The target was the YdhG-like domain-containing protein from Actinomycetes.

Target sequence: MTTIDELVAGLDDERRETATRLCTLLDSALPEASARVYHGHPVWLDEARPVAGFKPFPRYVTFMIWNAEPIDDTSGTLVPGARMSTVKYAAAEEIDEALVRDWLARSAGVRGA

Starting nanobody sequence (both chains numbered sequentially): QVQLVESGGGLVQAGGSLKVSCAASGRTIDNYDVAWFRQAPGKEREFVSGIDIFGDTYYADSVKGRFTISRDNTKNTVSLQMDSLKPEDTAVYYCAATQDFDSDKFEASYFSYWGQGTQVTVSS

Predicted starting complex, target first:
């Protein structure tokens, strides 16, 4: 069984830097979520519901966020999909952590409560 | 509790096509791994195709290139388009779903919810 740490350690340097940044961000933003590798993807779960995750590819890391309908992403960064919205990060520097935290808050429906 | 009902089974000539569908109720299907299994007379139930919570699709070697799984969240359904059917595809086709993320294998024992099955018969 592969852990998130083992999966990330096996990546090339640039993918590993990006994935590590996402893990740190998601752990801090979703402190009550359980995290695991599922079908080769790190995923953060609220009980049985997927909230966010990512998949590394050779030239980028795809970040995924479920329940994206409440997100009004005025930046145009998220790409809408049938079950989740995504963004591709080619490098860790492309991650706007404040923006990602805002997306996660809006997805959870707790922003401004 | 998600409830699953298969439809679309029937009799078709070899080389033909058929689409089976799995309608989910009670819960939205997009938070489940969903798979089709089949069981032919005298054989064990076997994995045919699956779609995971990330939208990635999986196929048994025997059906790759012939079968296509898809999910329609607006209808809360998962469908299996079966092309170039062969007599050996004859079986009862079962839709199954799981949210038990303790295993990511497409084996029947890891699936919690099952439909009643739909018969597909391919005549030679």

All structures and binding outcomes described here were computed, not measured.

## Variant 1: I51T and D104R

Combining I51T in CDR2 with D104R in CDR3 made the modelled interface deteriorate sharply, and no reliable binding pose was obtained. Binder I51 had made no consistent contact, whereas D104 had rested against target Y38 and H39 and hydrogen-bonded to H39. A long, positive arginine probably suited that site poorly, although the two mutations were not separated. Neither was kept.

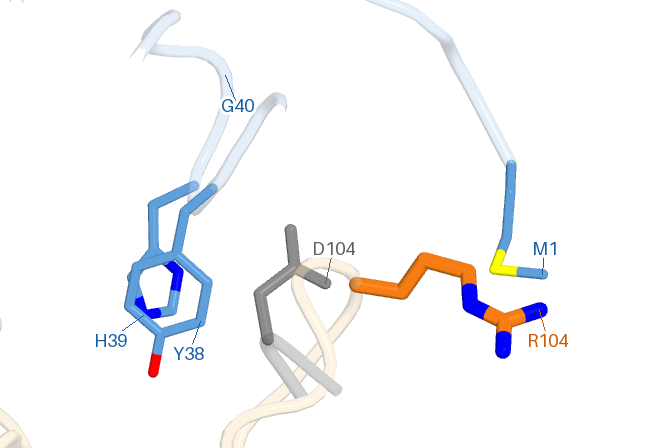
D104R, laid onto the baseline pose near target Y38, H39 and G40, with the old side chain gray, the new one orange and target residues blue. Each close-up shows one of several predicted models, with close polar atoms joined by dashes; the text counts only contacts that most of the models share.

## Variant 2: Q99N

Q99N, in CDR3, was predicted to be helpful and entered the baseline. The amide side chain, now one methylene shorter, still lay against target A48, while binder F54 gained a backbone hydrogen bond to target R83. The shorter residue may have let the loops settle more favorably, but its own contacts did not explain the gain.

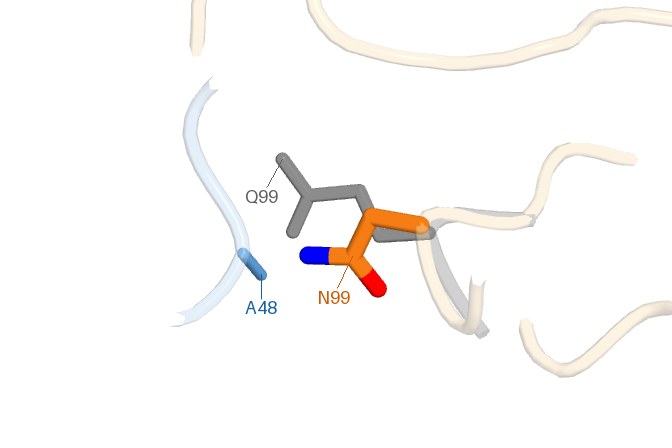
Q99N beside target A48.

## Variant 3: F54Q

The CDR2 mutation F54Q was predicted to be very harmful and was discarded. The phenylalanine had nestled among target Y38, H39, H41, V43, M64 and W66, a largely aromatic and hydrophobic patch. With glutamine the complex could not be modelled reliably, presumably because a flexible polar amide could not replace a flat nonpolar ring.

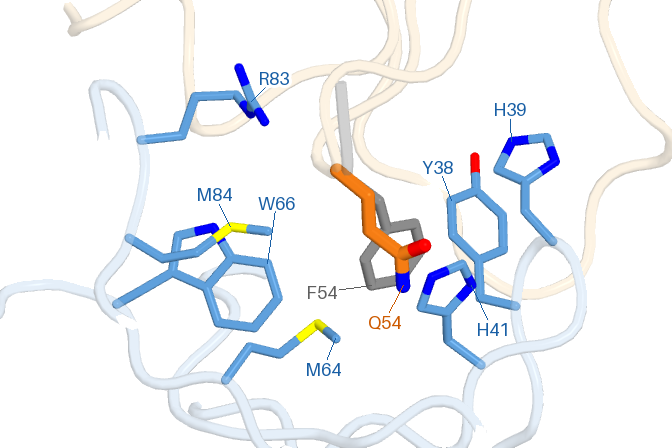
F54Q, laid onto the baseline pose among target Y38, H39, H41, M64 and W66.

## Variant 4: F101V

With F101V in CDR3, the modelled interface deteriorated severely, leaving the pose uncertain and the baseline unchanged. Binder F101 had covered target Y38, L45 and A48, and its backbone had hydrogen-bonded to target R36. Valine is also hydrophobic, but was probably too short to span this surface.

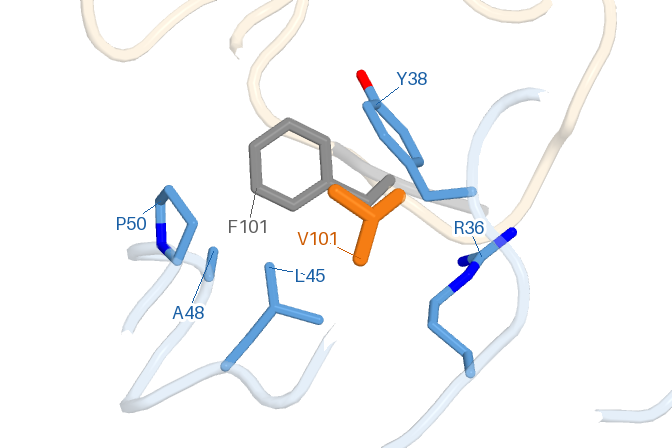
F101V with target R36, Y38, L45, A48 and P50.

## Variant 5: F54T

F54T was also predicted to do great harm and was not retained. No dependable pose emerged once the ring was removed from the target patch around Y38, M64 and W66. Small, branched and partly polar, threonine would be expected to leave much of that space unfilled.

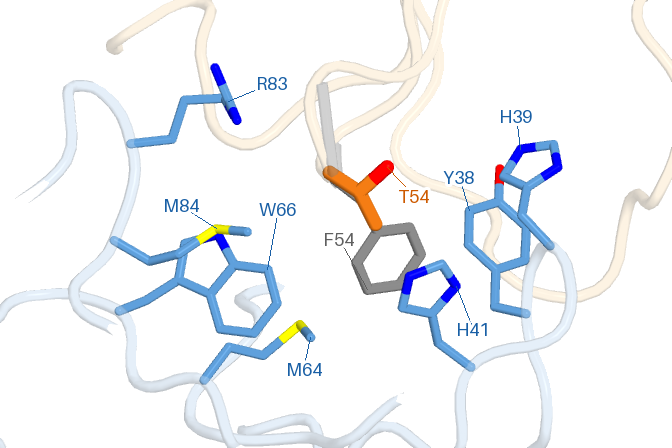
F54T, laid onto the baseline pose near target Y38, H41, M64 and W66.

## Variant 6: D52V

A large deterioration of the modelled interface followed D52V in CDR2, so the aspartate stayed. Binder D52 had lain against target H39, whereas the valine variant could not be placed reliably. The carboxylate may have suited the polar histidine or supported the loop's shape, but this modest contact did not account for so large an effect.

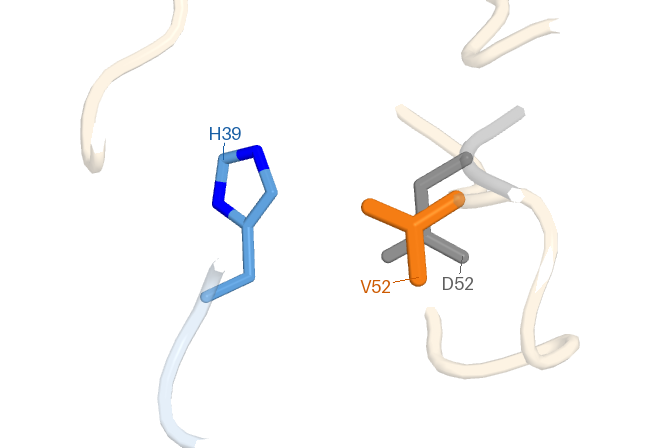
D52V next to target H39.

## Variant 7: N31F and D102E

N31F in CDR1 and D102E in CDR3 together improved the modelled interface, and both were carried forward. Binder N31 had touched only target P50, whereas F31 reached R49, P50, W66 and N67. The salt bridge from binder D102 to target R36 dwindled to a marginal contact with E102.

Elsewhere, binder D30 gained a backbone hydrogen bond to target W66, and binder N99 bonded to the backbone of target A48. Binder F54 picked up target K55 but lost its bond to R83. The broader reach of the F31 ring was a plausible source of the gain, although neither mutation was tested alone.

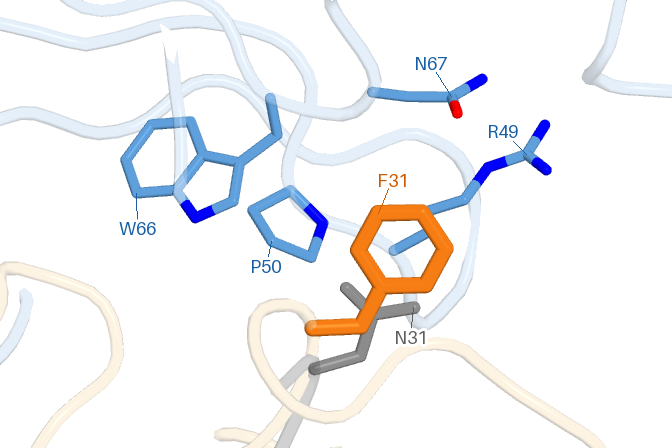
N31F with target R49, P50, W66 and N67.

## Variant 8: I51D

I51D, in CDR2, was predicted to be harmless but brought no clear benefit, and the baseline kept isoleucine. The aspartate formed a salt bridge with target R83 from a position that had made no consistent contact. Binder D52 also gained a backbone hydrogen bond to R83, while binder D30 lost its bond to target W66. That loss, or the cost of stripping water from the charges, may have offset the new interactions.

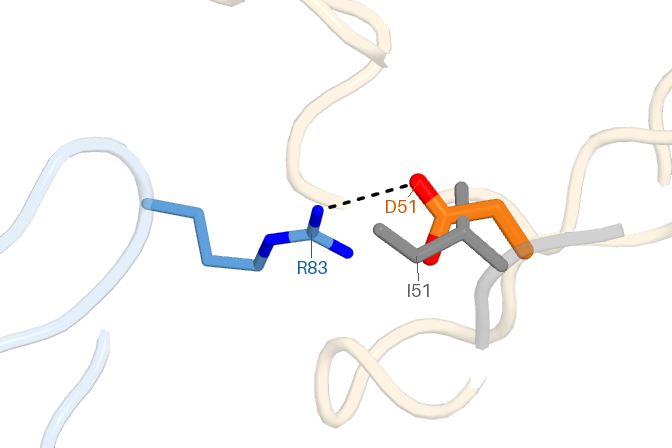
I51D beside target R83.

## Variant 9: D33S, G55P, F101Y and D104S

The combination of D33S, G55P, F101Y and D104S was predicted to be highly harmful, and all four were dropped. No reliable pose was found. Binder D33 had hydrogen-bonded to target Y38 and H39, and D104 to H39, bonds that short, neutral serines might not preserve. F101Y added a hydroxyl to a ring lying on target Y38, L45, A48 and P50, and G55P constrained CDR2 at a position without regular contacts. The damage could not be assigned to any one mutation.

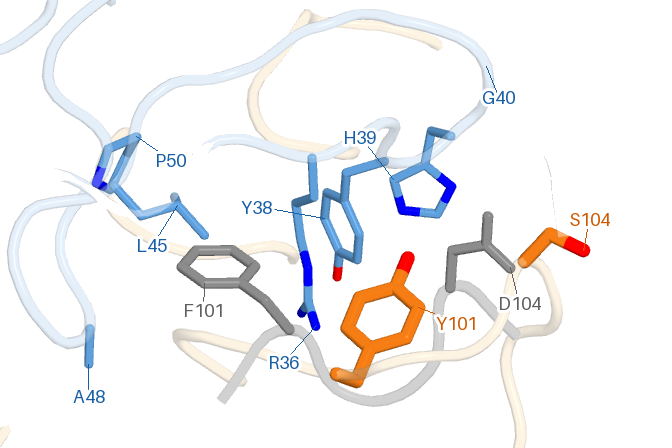
F101Y and D104S, laid onto the baseline pose near target Y38, H39, L45, A48 and P50.

## Variant 10: Y58H

The modelled interface improved with Y58H in CDR2, and this variant became the baseline. Tyrosine and the smaller histidine both only grazed target H39, so the contacts offered no explanation for the gain.

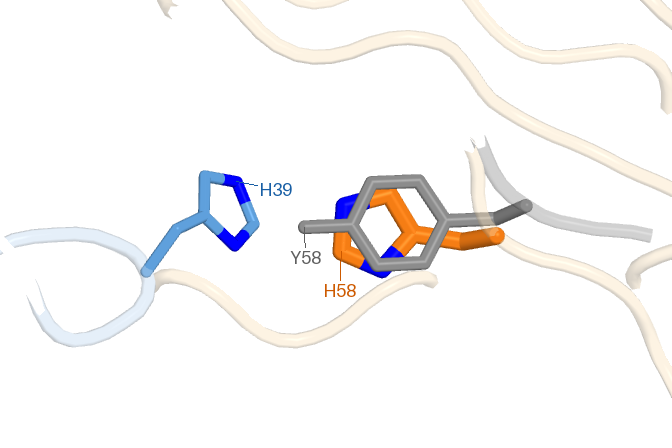
Y58H near target H39.

## Variant 11: I53M

I53M, in CDR2, caused the modelled interface to deteriorate markedly and was rejected. Methionine still touched target Y38, P50 and W66, but the residue's backbone hydrogen bond moved from W66 to R83. Binder F54 lost contact with target V43, binder D56 lost its salt bridge to target K55, and binder N99 lost its bond to target A48. The compact, branched isoleucine probably positioned the loop better than a longer, flexible chain could.

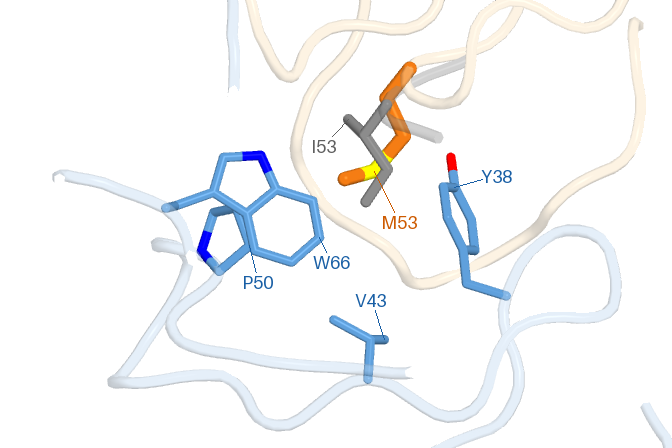
I53M with target Y38, V43, P50 and W66.

## Variant 12: F54P

Predictions for F54P indicated severe harm, and the baseline was left as it stood. The contacts of binder F54, including those with target Y38, M64 and W66, gave way to an uncertain pose. Proline lacks both the reach of phenylalanine and a backbone NH, so it may have emptied the site and distorted CDR2.

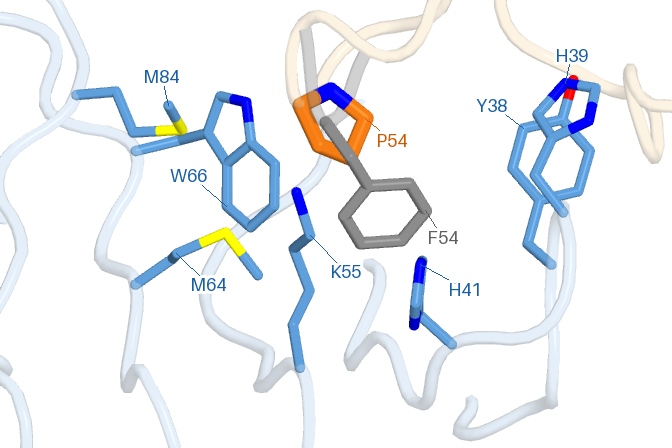
F54P, laid onto the baseline pose near target Y38, K55, M64 and W66.

## Variant 13: F54Y

With F54Y the modelled interface again deteriorated greatly, and phenylalanine was retained. Tyrosine differs by a single hydroxyl, yet no trustworthy pose resulted. The target patch that includes V43, M64 and W66 apparently lacked either room or a bonding partner for that group. Together, the substitutions at binder position 54 suggested a need for a closely fitting nonpolar ring, with aromaticity alone being insufficient.

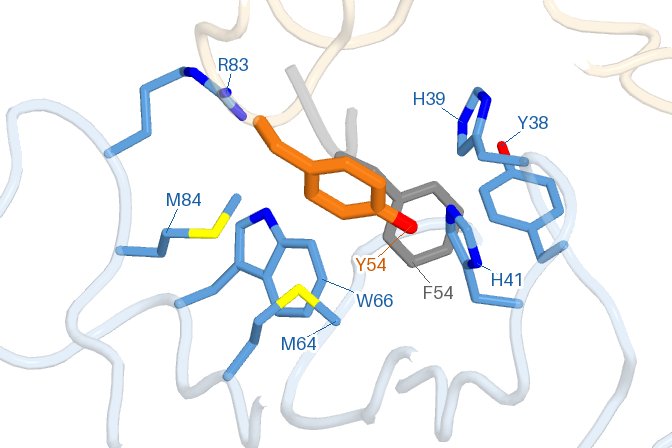
F54Y among target Y38, H39, H41, M64 and W66.

## Variant 14: F31Y, D52N, H58Y and K105D

Introduced together, F31Y, D52N, H58Y and K105D were predicted to be strongly harmful, and none was adopted. The complex could not be modelled with confidence. F31Y added a hydroxyl to the ring contacting target R49, P50, W66 and N67, and D52N removed a charge beside target H39. H58Y undid an earlier gain, and K105D reversed a CDR3 charge that had no consistent partner. Their individual contributions remained unresolved.

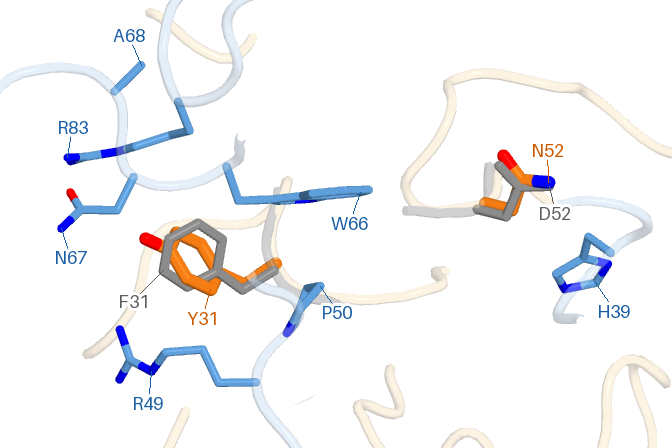
F31Y and D52N with target H39, R49, P50, W66 and N67.

## Variant 15: N99Q

Reverting to glutamine with N99Q made the modelled interface deteriorate substantially, so asparagine was kept. Both residues touched target A48 and hydrogen-bonded to its backbone, leaving the size of the loss unexplained. The result nevertheless agreed with variant 2 in favoring the shorter amide.

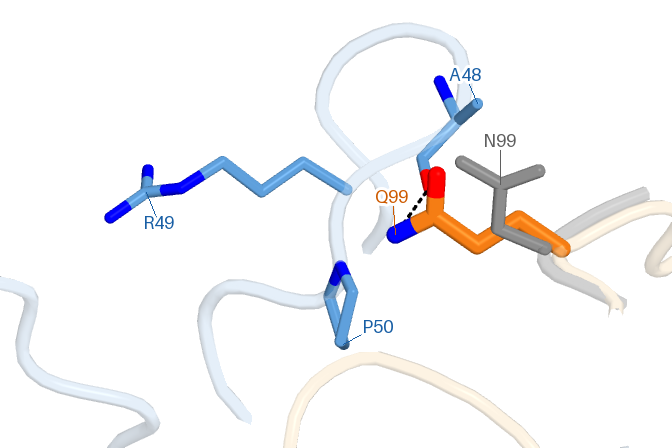
N99Q near target A48, R49 and P50.

## Variant 16: I29L, D30N, I51D and G55A

The set of I29L, D30N, I51D and G55A was predicted to be helpful and formed the new baseline. Binder N30 kept the aspartate's contact with target R83 and added hydrogen bonds to the backbones of target N67 and A82, consistent with an amide's ability to donate as well as accept. Binder D51 again formed a salt bridge with R83. Unlike glycine, binder A55 brushed target R83 and M84, while binder position 29 still had no regular contact.

Binder D52 and F54 gained backbone hydrogen bonds to target R83 and K55, respectively, and framework R71 came against R83. Binder N99 lost its bond to target A48. Since I51D alone had been neutral in an earlier baseline, the gain probably involved other members of the set.

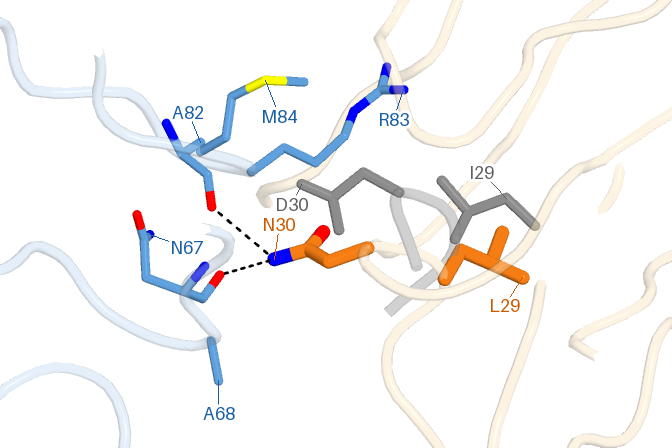
D30N and I29L with target N67, A68, A82, R83 and M84.

## Variant 17: I53R

I53R was predicted to be very harmful and was not carried forward. Binder I53 had sat against target Y38, P50 and W66, with a backbone hydrogen bond to W66, whereas arginine yielded no reliable pose. As with methionine, a long, flexible chain probably fitted poorly, and here it also brought a charge onto a largely nonpolar surface.

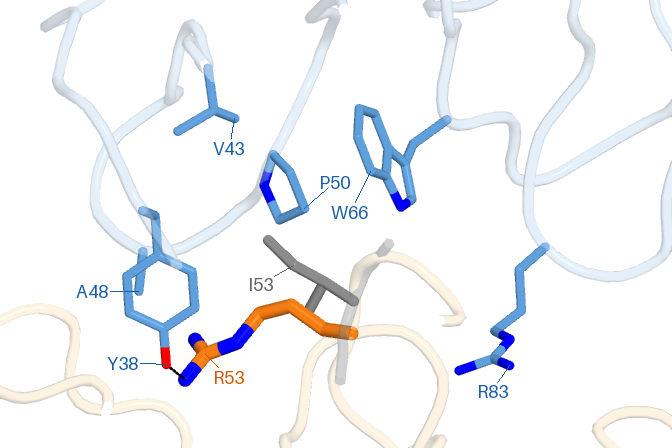
I53R with target Y38, V43, P50, W66 and R83.

## Final design and target preferences

Variant 16 was the best design overall, with a confidently modelled interface that was predicted to be far better than the starting one. It carried I29L, D30N, N31F, I51D, G55A, Y58H, Q99N and D102E.

Final nanobody sequence: QVQLVESGGGLVQAGGSLKVSCAASGRTLNFYDVAWFRQAPGKEREFVSGDDIFADTHYADSVKGRFTISRDNTKNTVSLQMDSLKPEDTAVYYCAATNDFESDKFEASYFSYWGQGTQVTVSS

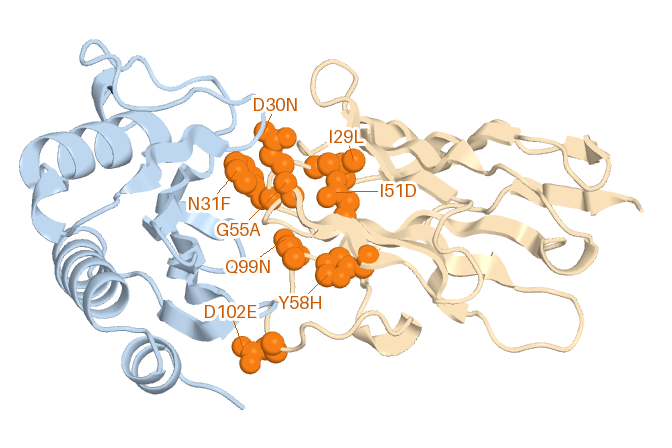
The final complex, with the target pale blue, the binder pale orange and side chains differing from the start shown as orange spheres.

The predictions favored a closely fitted hydrophobic center on the target's strands. In the binder, this meant phenylalanine at 54 against target Y38, V43, M64 and W66, compact isoleucine at 53 against target Y38, P50 and W66, and a large ring at 101 over target L45 and A48. Binder F31 extended this coverage to target R49 and N67, though it was only introduced alongside another mutation.

Around that center, the favored design held binder D33, D52 and D104 against target H39. Binder D51, D56 and E102 formed salt bridges with target R83, K55 and R36, respectively, although binder R71 also placed a like charge near R83. Binder N30 bonded to the target backbone, and N99 and H58 were preferred for reasons the contacts did not reveal. Of these polar positions, only 51, 52, 58 and 99 were varied alone.

The predictions argued against smaller or more polar residues at binder position 54, even tyrosine, as well as long flexible chains at 53, valine at 52 or 101, and glutamine at 99. More tentatively, they disfavored removing the acidic side chains around target H39.